The target was the glutaredoxin-like protein of Oenococcus oeni: MLIKVYTDQSIQSVATKKCLSNHHVDFKEIKAIGNKKVFDYLRKVKAKMLPYVETENDSWSGYRPDRLRKMIENKS

The starting binder was a nanobody, numbered here sequentially along its chain: QLQLVESGGGLVQAGGSMRLSCAASRNIDNLYVGWHRQAPGKQRELVAKIDGLTTDYADSVKGRFTISRDNTKNTVYLQMNSLKVEDTAVYYCAALDFLLERIYWGQGTQVTVSS

All structures and effects on binding were computed predictions, untested by experiment.

The first mutant combined p.Asp51Gln and p.Leu96Ile, and predicted affinity decreased relative to the starting nanobody. Binder Asp51 in CDR2 had formed a salt bridge with target Lys18, while Leu96 in CDR3 had packed against target Ile11 and Ala15. The mutant could not be placed reliably on the target. Either the lost charge or the altered side-chain branching may have been responsible.

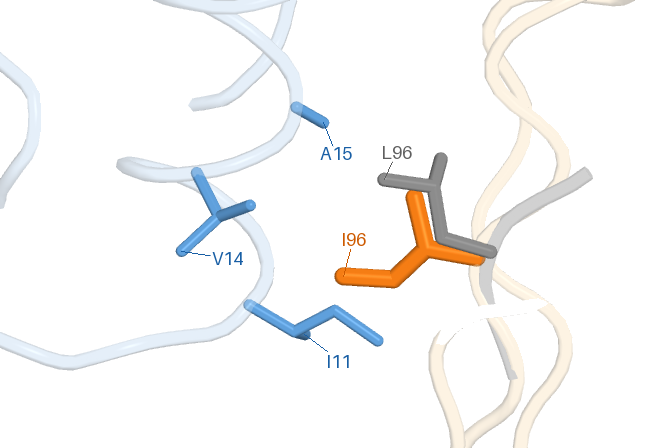
The p.Leu96Ile mutation is laid onto the earlier pose, with the old side chain gray, the new one orange and target Ile11, Val14 and Ala15 blue. Throughout, dashed lines are the polar contacts of just the one model drawn; the text follows the consensus of the predictions, so the two can differ.

Pairing p.Ala94Asp with p.Ile103Val gave a poorer predicted binder. Both original CDR3 residues had touched target Ile11, and binder Ile103 had also reached target Gln12, Ala15 and Tyr63. The new contacts were uncertain, but aspartate would bring a charge against a nonpolar side chain, and valine would fill less space.

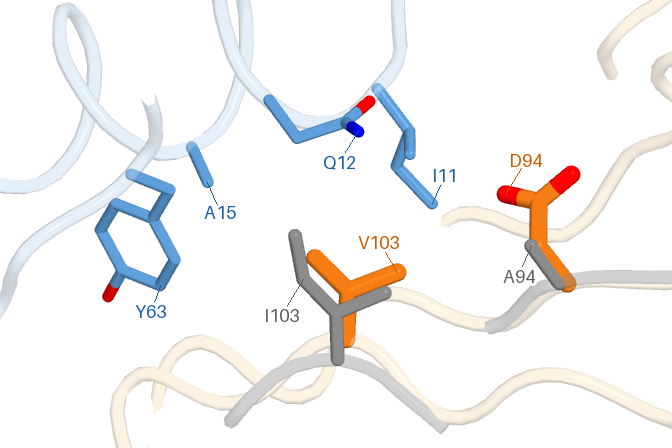
Mutations p.Ile103Val and p.Ala94Asp are overlaid on the earlier pose beside target Ile11, Gln12, Ala15 and Tyr63.

With p.Leu31Phe, p.Thr54Ile and p.Leu100Tyr, predicted affinity decreased. Binder Leu31 in CDR1 and Thr54 in CDR2 had made no consistent contact, and Leu100 in CDR3 had only grazed target Arg69. No dependable complex emerged, and these sparse contacts did not explain why.

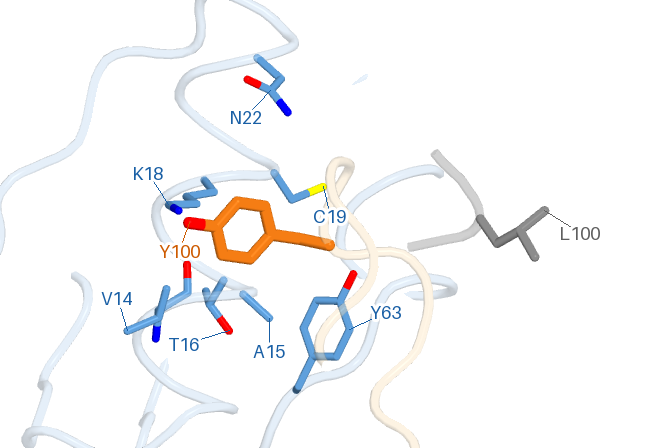
The p.Leu100Tyr mutation is overlaid on the earlier pose with target Val14, Ala15, Thr16, Lys18, Cys19, Asn22 and Tyr63.

The mutant carrying p.Tyr32Leu, p.Leu99Met and p.Leu100Arg was a far better predicted binder and became the running best. In CDR1, Leu32 lay against target Ile11 and Val14, as tyrosine had, while neither new CDR3 residue held a steady contact. Elsewhere, binder His36 gained a hydrogen bond to target Gln12, and binder Gln43 and Lys49 bonded to the backbones of target Lys48 and Gln9, respectively. Binder Ala94 and Trp105 lost their packing against target Ile11. The smaller leucine may have let the nanobody settle differently on this aliphatic patch, although no single mutation could be credited.

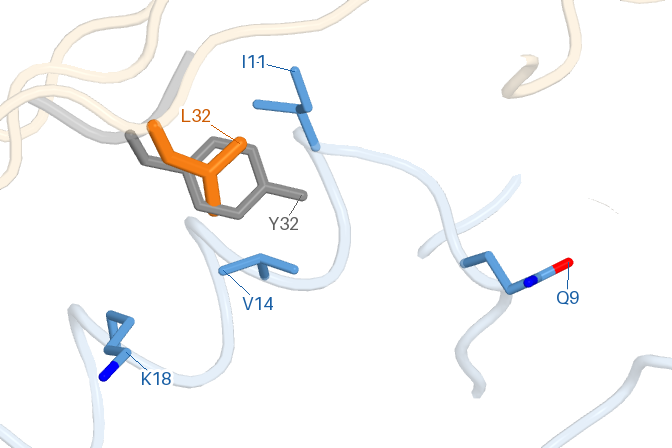
The p.Tyr32Leu mutation is shown with target Gln9, Ile11, Val14 and Lys18.

Introducing p.Ala58Asn and p.Phe98Leu left predicted affinity about the same, and the running best was retained. Binder position 58 in CDR2 brushed target Gln9 before and after. In CDR3, leucine took over phenylalanine's packing against target Lys18, suggesting that an aromatic ring was dispensable there. Binder Leu96 lost a contact with target Val14.

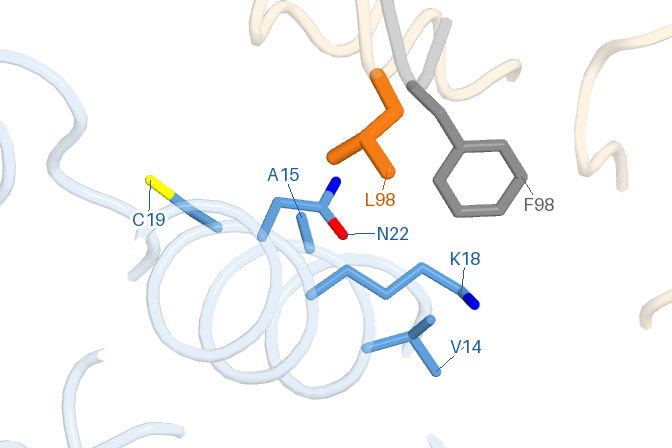
The p.Phe98Leu mutation appears with target Val14, Ala15, Lys18, Cys19 and Asn22.

After p.Leu96Val, p.Phe98Leu and p.Arg102Tyr, predicted affinity decreased sharply. In the running best, Leu96 had rested on target Ile11, Val14 and Ala15, whereas binder Arg102 had scarcely met target Tyr63. The mutant had no clear binding orientation. Because leucine at 98 had been tolerated earlier, suspicion fell on the shorter valine or the new tyrosine.

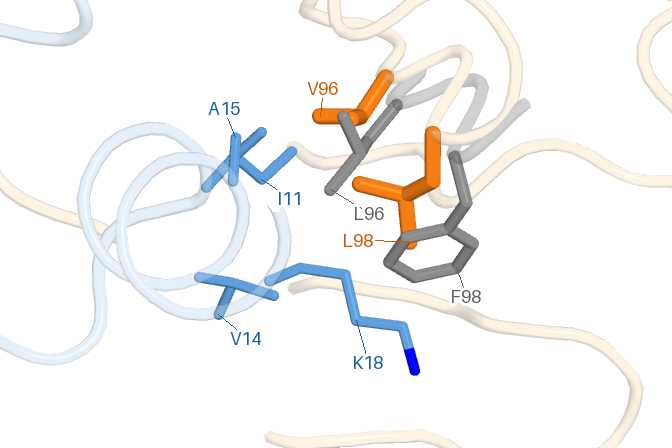
Mutations p.Leu96Val and p.Phe98Leu are shown with target Ile11, Val14, Ala15 and Lys18.

Combining p.Gly34Leu with p.Phe98Leu produced a far poorer predicted binder. Gly34 in CDR1 had lain just within reach of target Ile11. Although the new contacts could not be assigned, the earlier tolerance of Leu98 pointed toward position 34, where a bulky side chain may have crowded the target or neighboring binder residues.

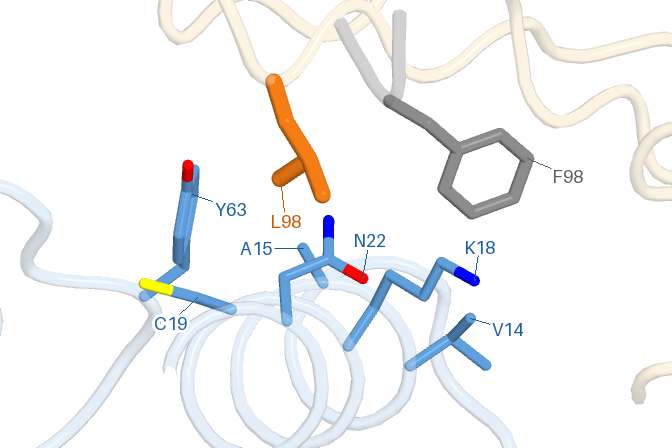
The p.Phe98Leu mutation appears with target Val14, Ala15, Lys18, Cys19, Asn22 and Tyr63.

The adjacent CDR3 mutations p.Glu101Gln, p.Arg102Gln and p.Ile103Pro greatly decreased predicted affinity. Binder Glu101 had packed against target Cys19 and hydrogen-bonded to target His23 and, through its own backbone, to target Tyr63. No reliable complex was obtained. Glutamine removed the charges at 101 and 102, while proline, which constrains the backbone, may have disrupted the broad packing of binder Ile103.

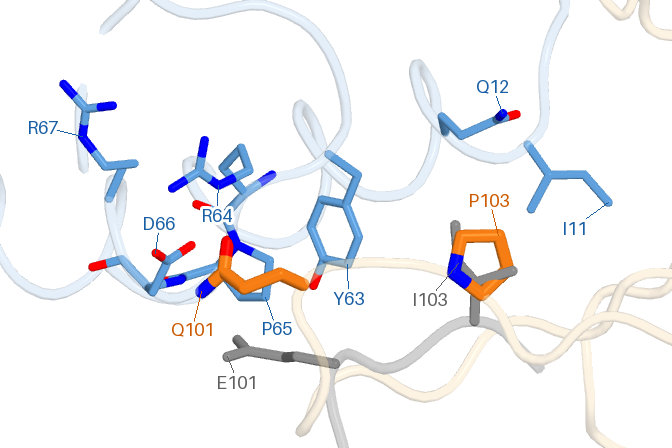
Mutations p.Glu101Gln and p.Ile103Pro are laid onto the earlier pose with target Ile11, Gln12, Tyr63, Arg64, Pro65, Asp66 and Arg67.

At the same positions, p.Glu101Lys, p.Arg102Asn and p.Ile103Trp yielded a much poorer predicted binder, again of uncertain placement. Lysine reversed the charge near target His23 and Arg69, and tryptophan may have been too large for the space isoleucine had occupied. These effects could not be separated.

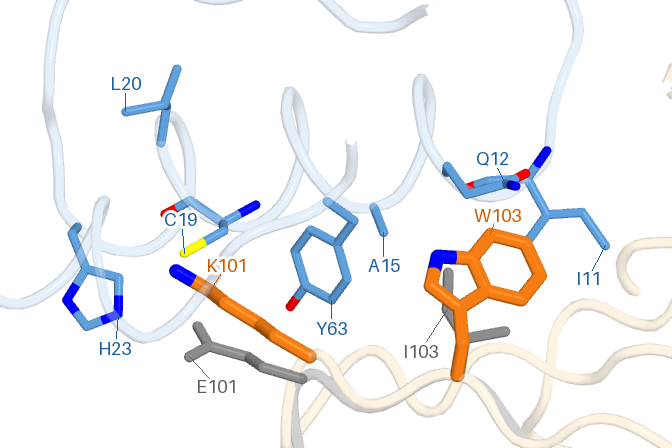
Mutations p.Glu101Lys and p.Ile103Trp are overlaid on the earlier pose with target Ile11, Gln12, Ala15, Cys19, Leu20, His23 and Tyr63.

When p.Phe98Gly accompanied p.Ile103Asn, predicted affinity decreased steeply. Glycine removed the side chain that had leaned on target Lys18, and asparagine offered a polar amide to the patch around target Ile11 and Ala15. Lost hydrophobic packing was a plausible cause, though the mutant's interface remained unresolved.

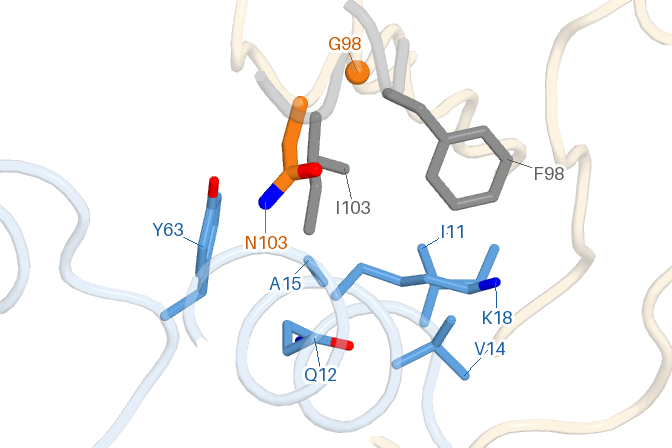
Mutations p.Ile103Asn and p.Phe98Gly are laid onto the earlier pose with target Ile11, Gln12, Val14, Ala15, Lys18 and Tyr63.

The mutant bearing p.Leu32Val and p.Arg102Met was a far poorer predicted binder. Valine kept leucine's contact with target Ile11 but no longer reached target Val14, and binder Tyr57 lost its backbone hydrogen bond to target Gln9. Methionine, like arginine, only skimmed target Tyr63. The contacts thus suggested that valine was too short, although its effect was not isolated.

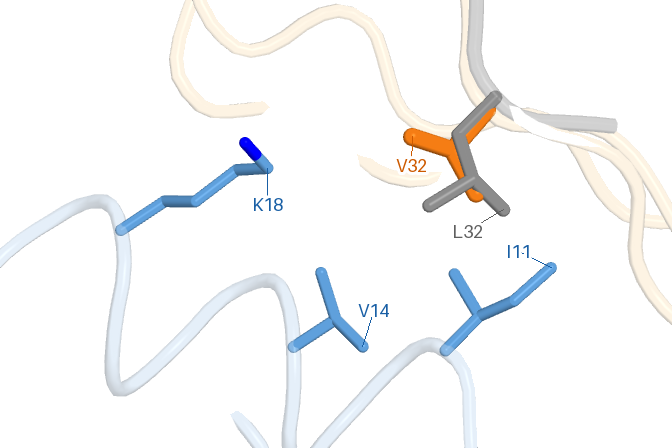
The p.Leu32Val mutation is shown with target Ile11, Val14 and Lys18.

Together, p.Leu96Pro and p.Ile103Val caused a large decrease in predicted affinity. Both original side chains had covered target Ile11 and Ala15, and no convincing arrangement was found without them. Proline may have distorted CDR3, while valine at 103 had also featured in an earlier decrease, though never alone.

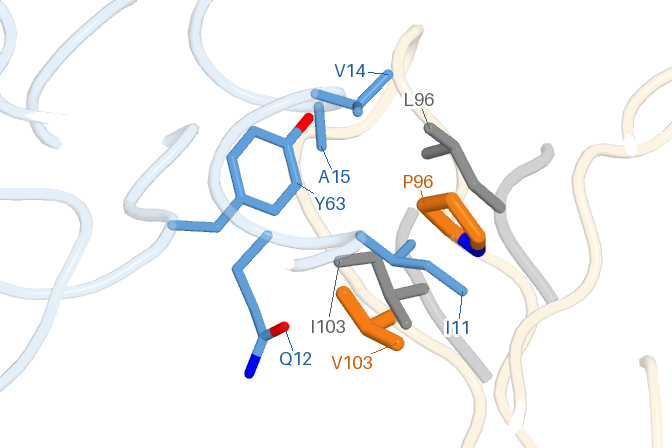
Mutations p.Ile103Val and p.Leu96Pro are overlaid on the earlier pose with target Ile11, Gln12, Val14, Ala15 and Tyr63.

A mutant with p.Leu32Arg, p.Leu96Phe and p.Glu101Asn proved a much poorer predicted binder, and its contacts could not be established. Charge and aromatic bulk replaced two leucines facing target Ile11 and Val14, while a shorter, neutral residue replaced the glutamate bonded to target His23. Any of these could have upset the fit.

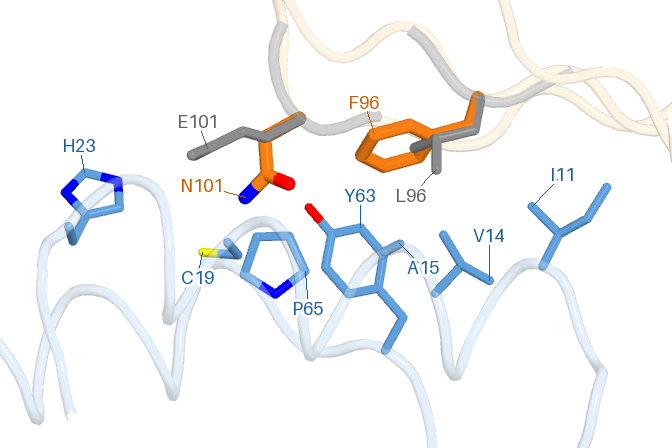
Mutations p.Glu101Asn and p.Leu96Phe are laid onto the earlier pose with target Ile11, Val14, Ala15, Cys19, His23, Tyr63 and Pro65.

With p.Leu31Phe and p.Thr54Arg, predicted affinity increased, making this mutant the running best. Neither binder position engaged the target consistently before or after, and binder Leu96 lost its contact with target Val14, so the contacts did not account for the gain. Binder Phe31 had earlier appeared in a poorer predicted binder, a reminder that a combination's outcome need not apply to each mutation in it.

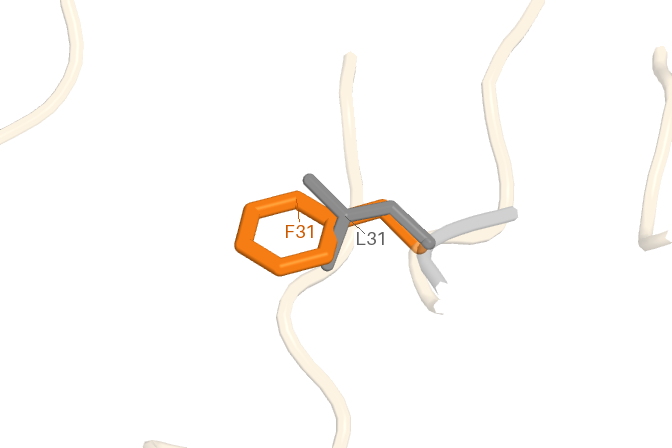
The p.Leu31Phe mutation is shown with no target residue near enough to draw.

Adding p.Val33Lys, p.Phe98Ile and p.Glu101Asp gave a far poorer predicted binder. Position 33 in CDR1 remained in marginal contact with target Ile11, and binder Ile98 still packed against target Lys18. Binder Asp101 preserved the contacts with target Cys19 and Tyr63 but lost the hydrogen bond to target His23 and the running best's salt bridge to target Arg69. Aspartate is one methylene shorter than glutamate, so reach probably mattered, although the other mutations may have contributed.

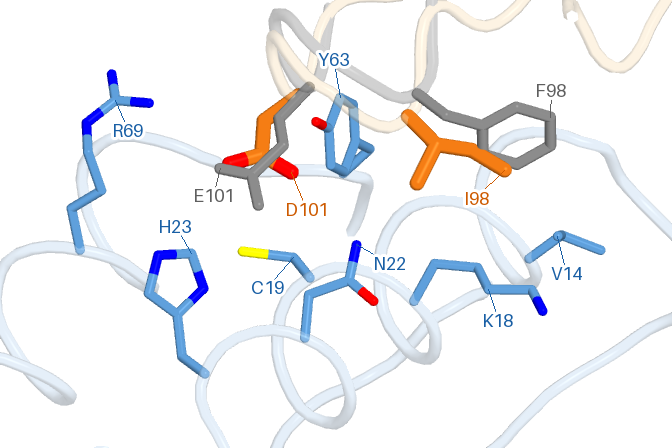
Mutations p.Glu101Asp and p.Phe98Ile appear with target Val14, Lys18, Cys19, Asn22, His23, Tyr63 and Arg69.

Following p.Gly34Ala, p.Asp56Gly and p.Tyr57Glu, predicted affinity decreased. In CDR2, Asp56 and the backbone of Tyr57 had hydrogen-bonded to target Gln9, and neither replacement held a contact. Alanine at 34, like glycine, hardly touched target Ile11. Binder Ala94 and Trp105 regained packing against that residue, but binder Leu32 parted from target Val14, and binder His36 and Lys49 lost their hydrogen bonds to target Gln12 and Gln9, respectively. The recovered packing apparently could not offset these losses.

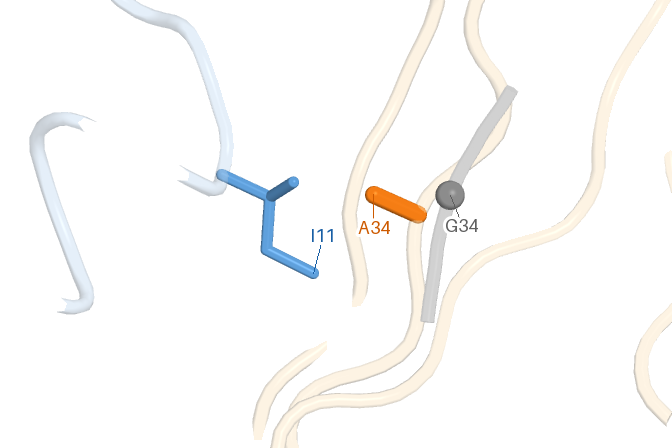
The p.Gly34Ala mutation is shown beside target Ile11.

The best design overall, a far better predicted binder than the start and one with a confidently modeled interface, carried p.Leu31Phe, p.Tyr32Leu, p.Thr54Arg, p.Leu99Met and p.Leu100Arg: QLQLVESGGGLVQAGGSMRLSCAASRNIDNFLVGWHRQAPGKQRELVAKIDGLRTDYADSVKGRFTISRDNTKNTVYLQMNSLKVEDTAVYYCAALDFMRERIYWGQGTQVTVSS

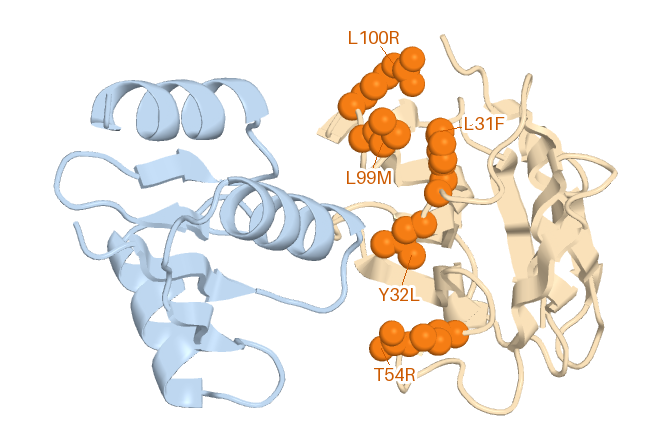
The whole final complex shows the target in pale blue, the binder in pale orange and the side chains that differ from the start as orange spheres.

The predictions favored a binder that covered target Ile11, Val14 and Ala15 with medium-sized aliphatic side chains: leucine at binder positions 32 and 96, and isoleucine at 103. Phenylalanine or leucine at binder position 98 suited target Lys18. At binder position 101, glutamate had the length and charge to reach target His23 and Arg69, the latter also bonded by the backbone of binder Arg100.

Around this center, the predictions favored keeping the hydrogen bonds from binder Lys49, Asp56 and Tyr57 to target Gln9, from framework His36 to target Ile11 and Gln12, and from framework Gln43 to target Lys48. They disfavored shorter, charged or much bulkier replacements for the central aliphatic residues, proline at binder position 96 or 103, enlargement of binder Gly34 and every tested replacement of binder Glu101. Because mutations always came in combination, each single-position preference remained an inference.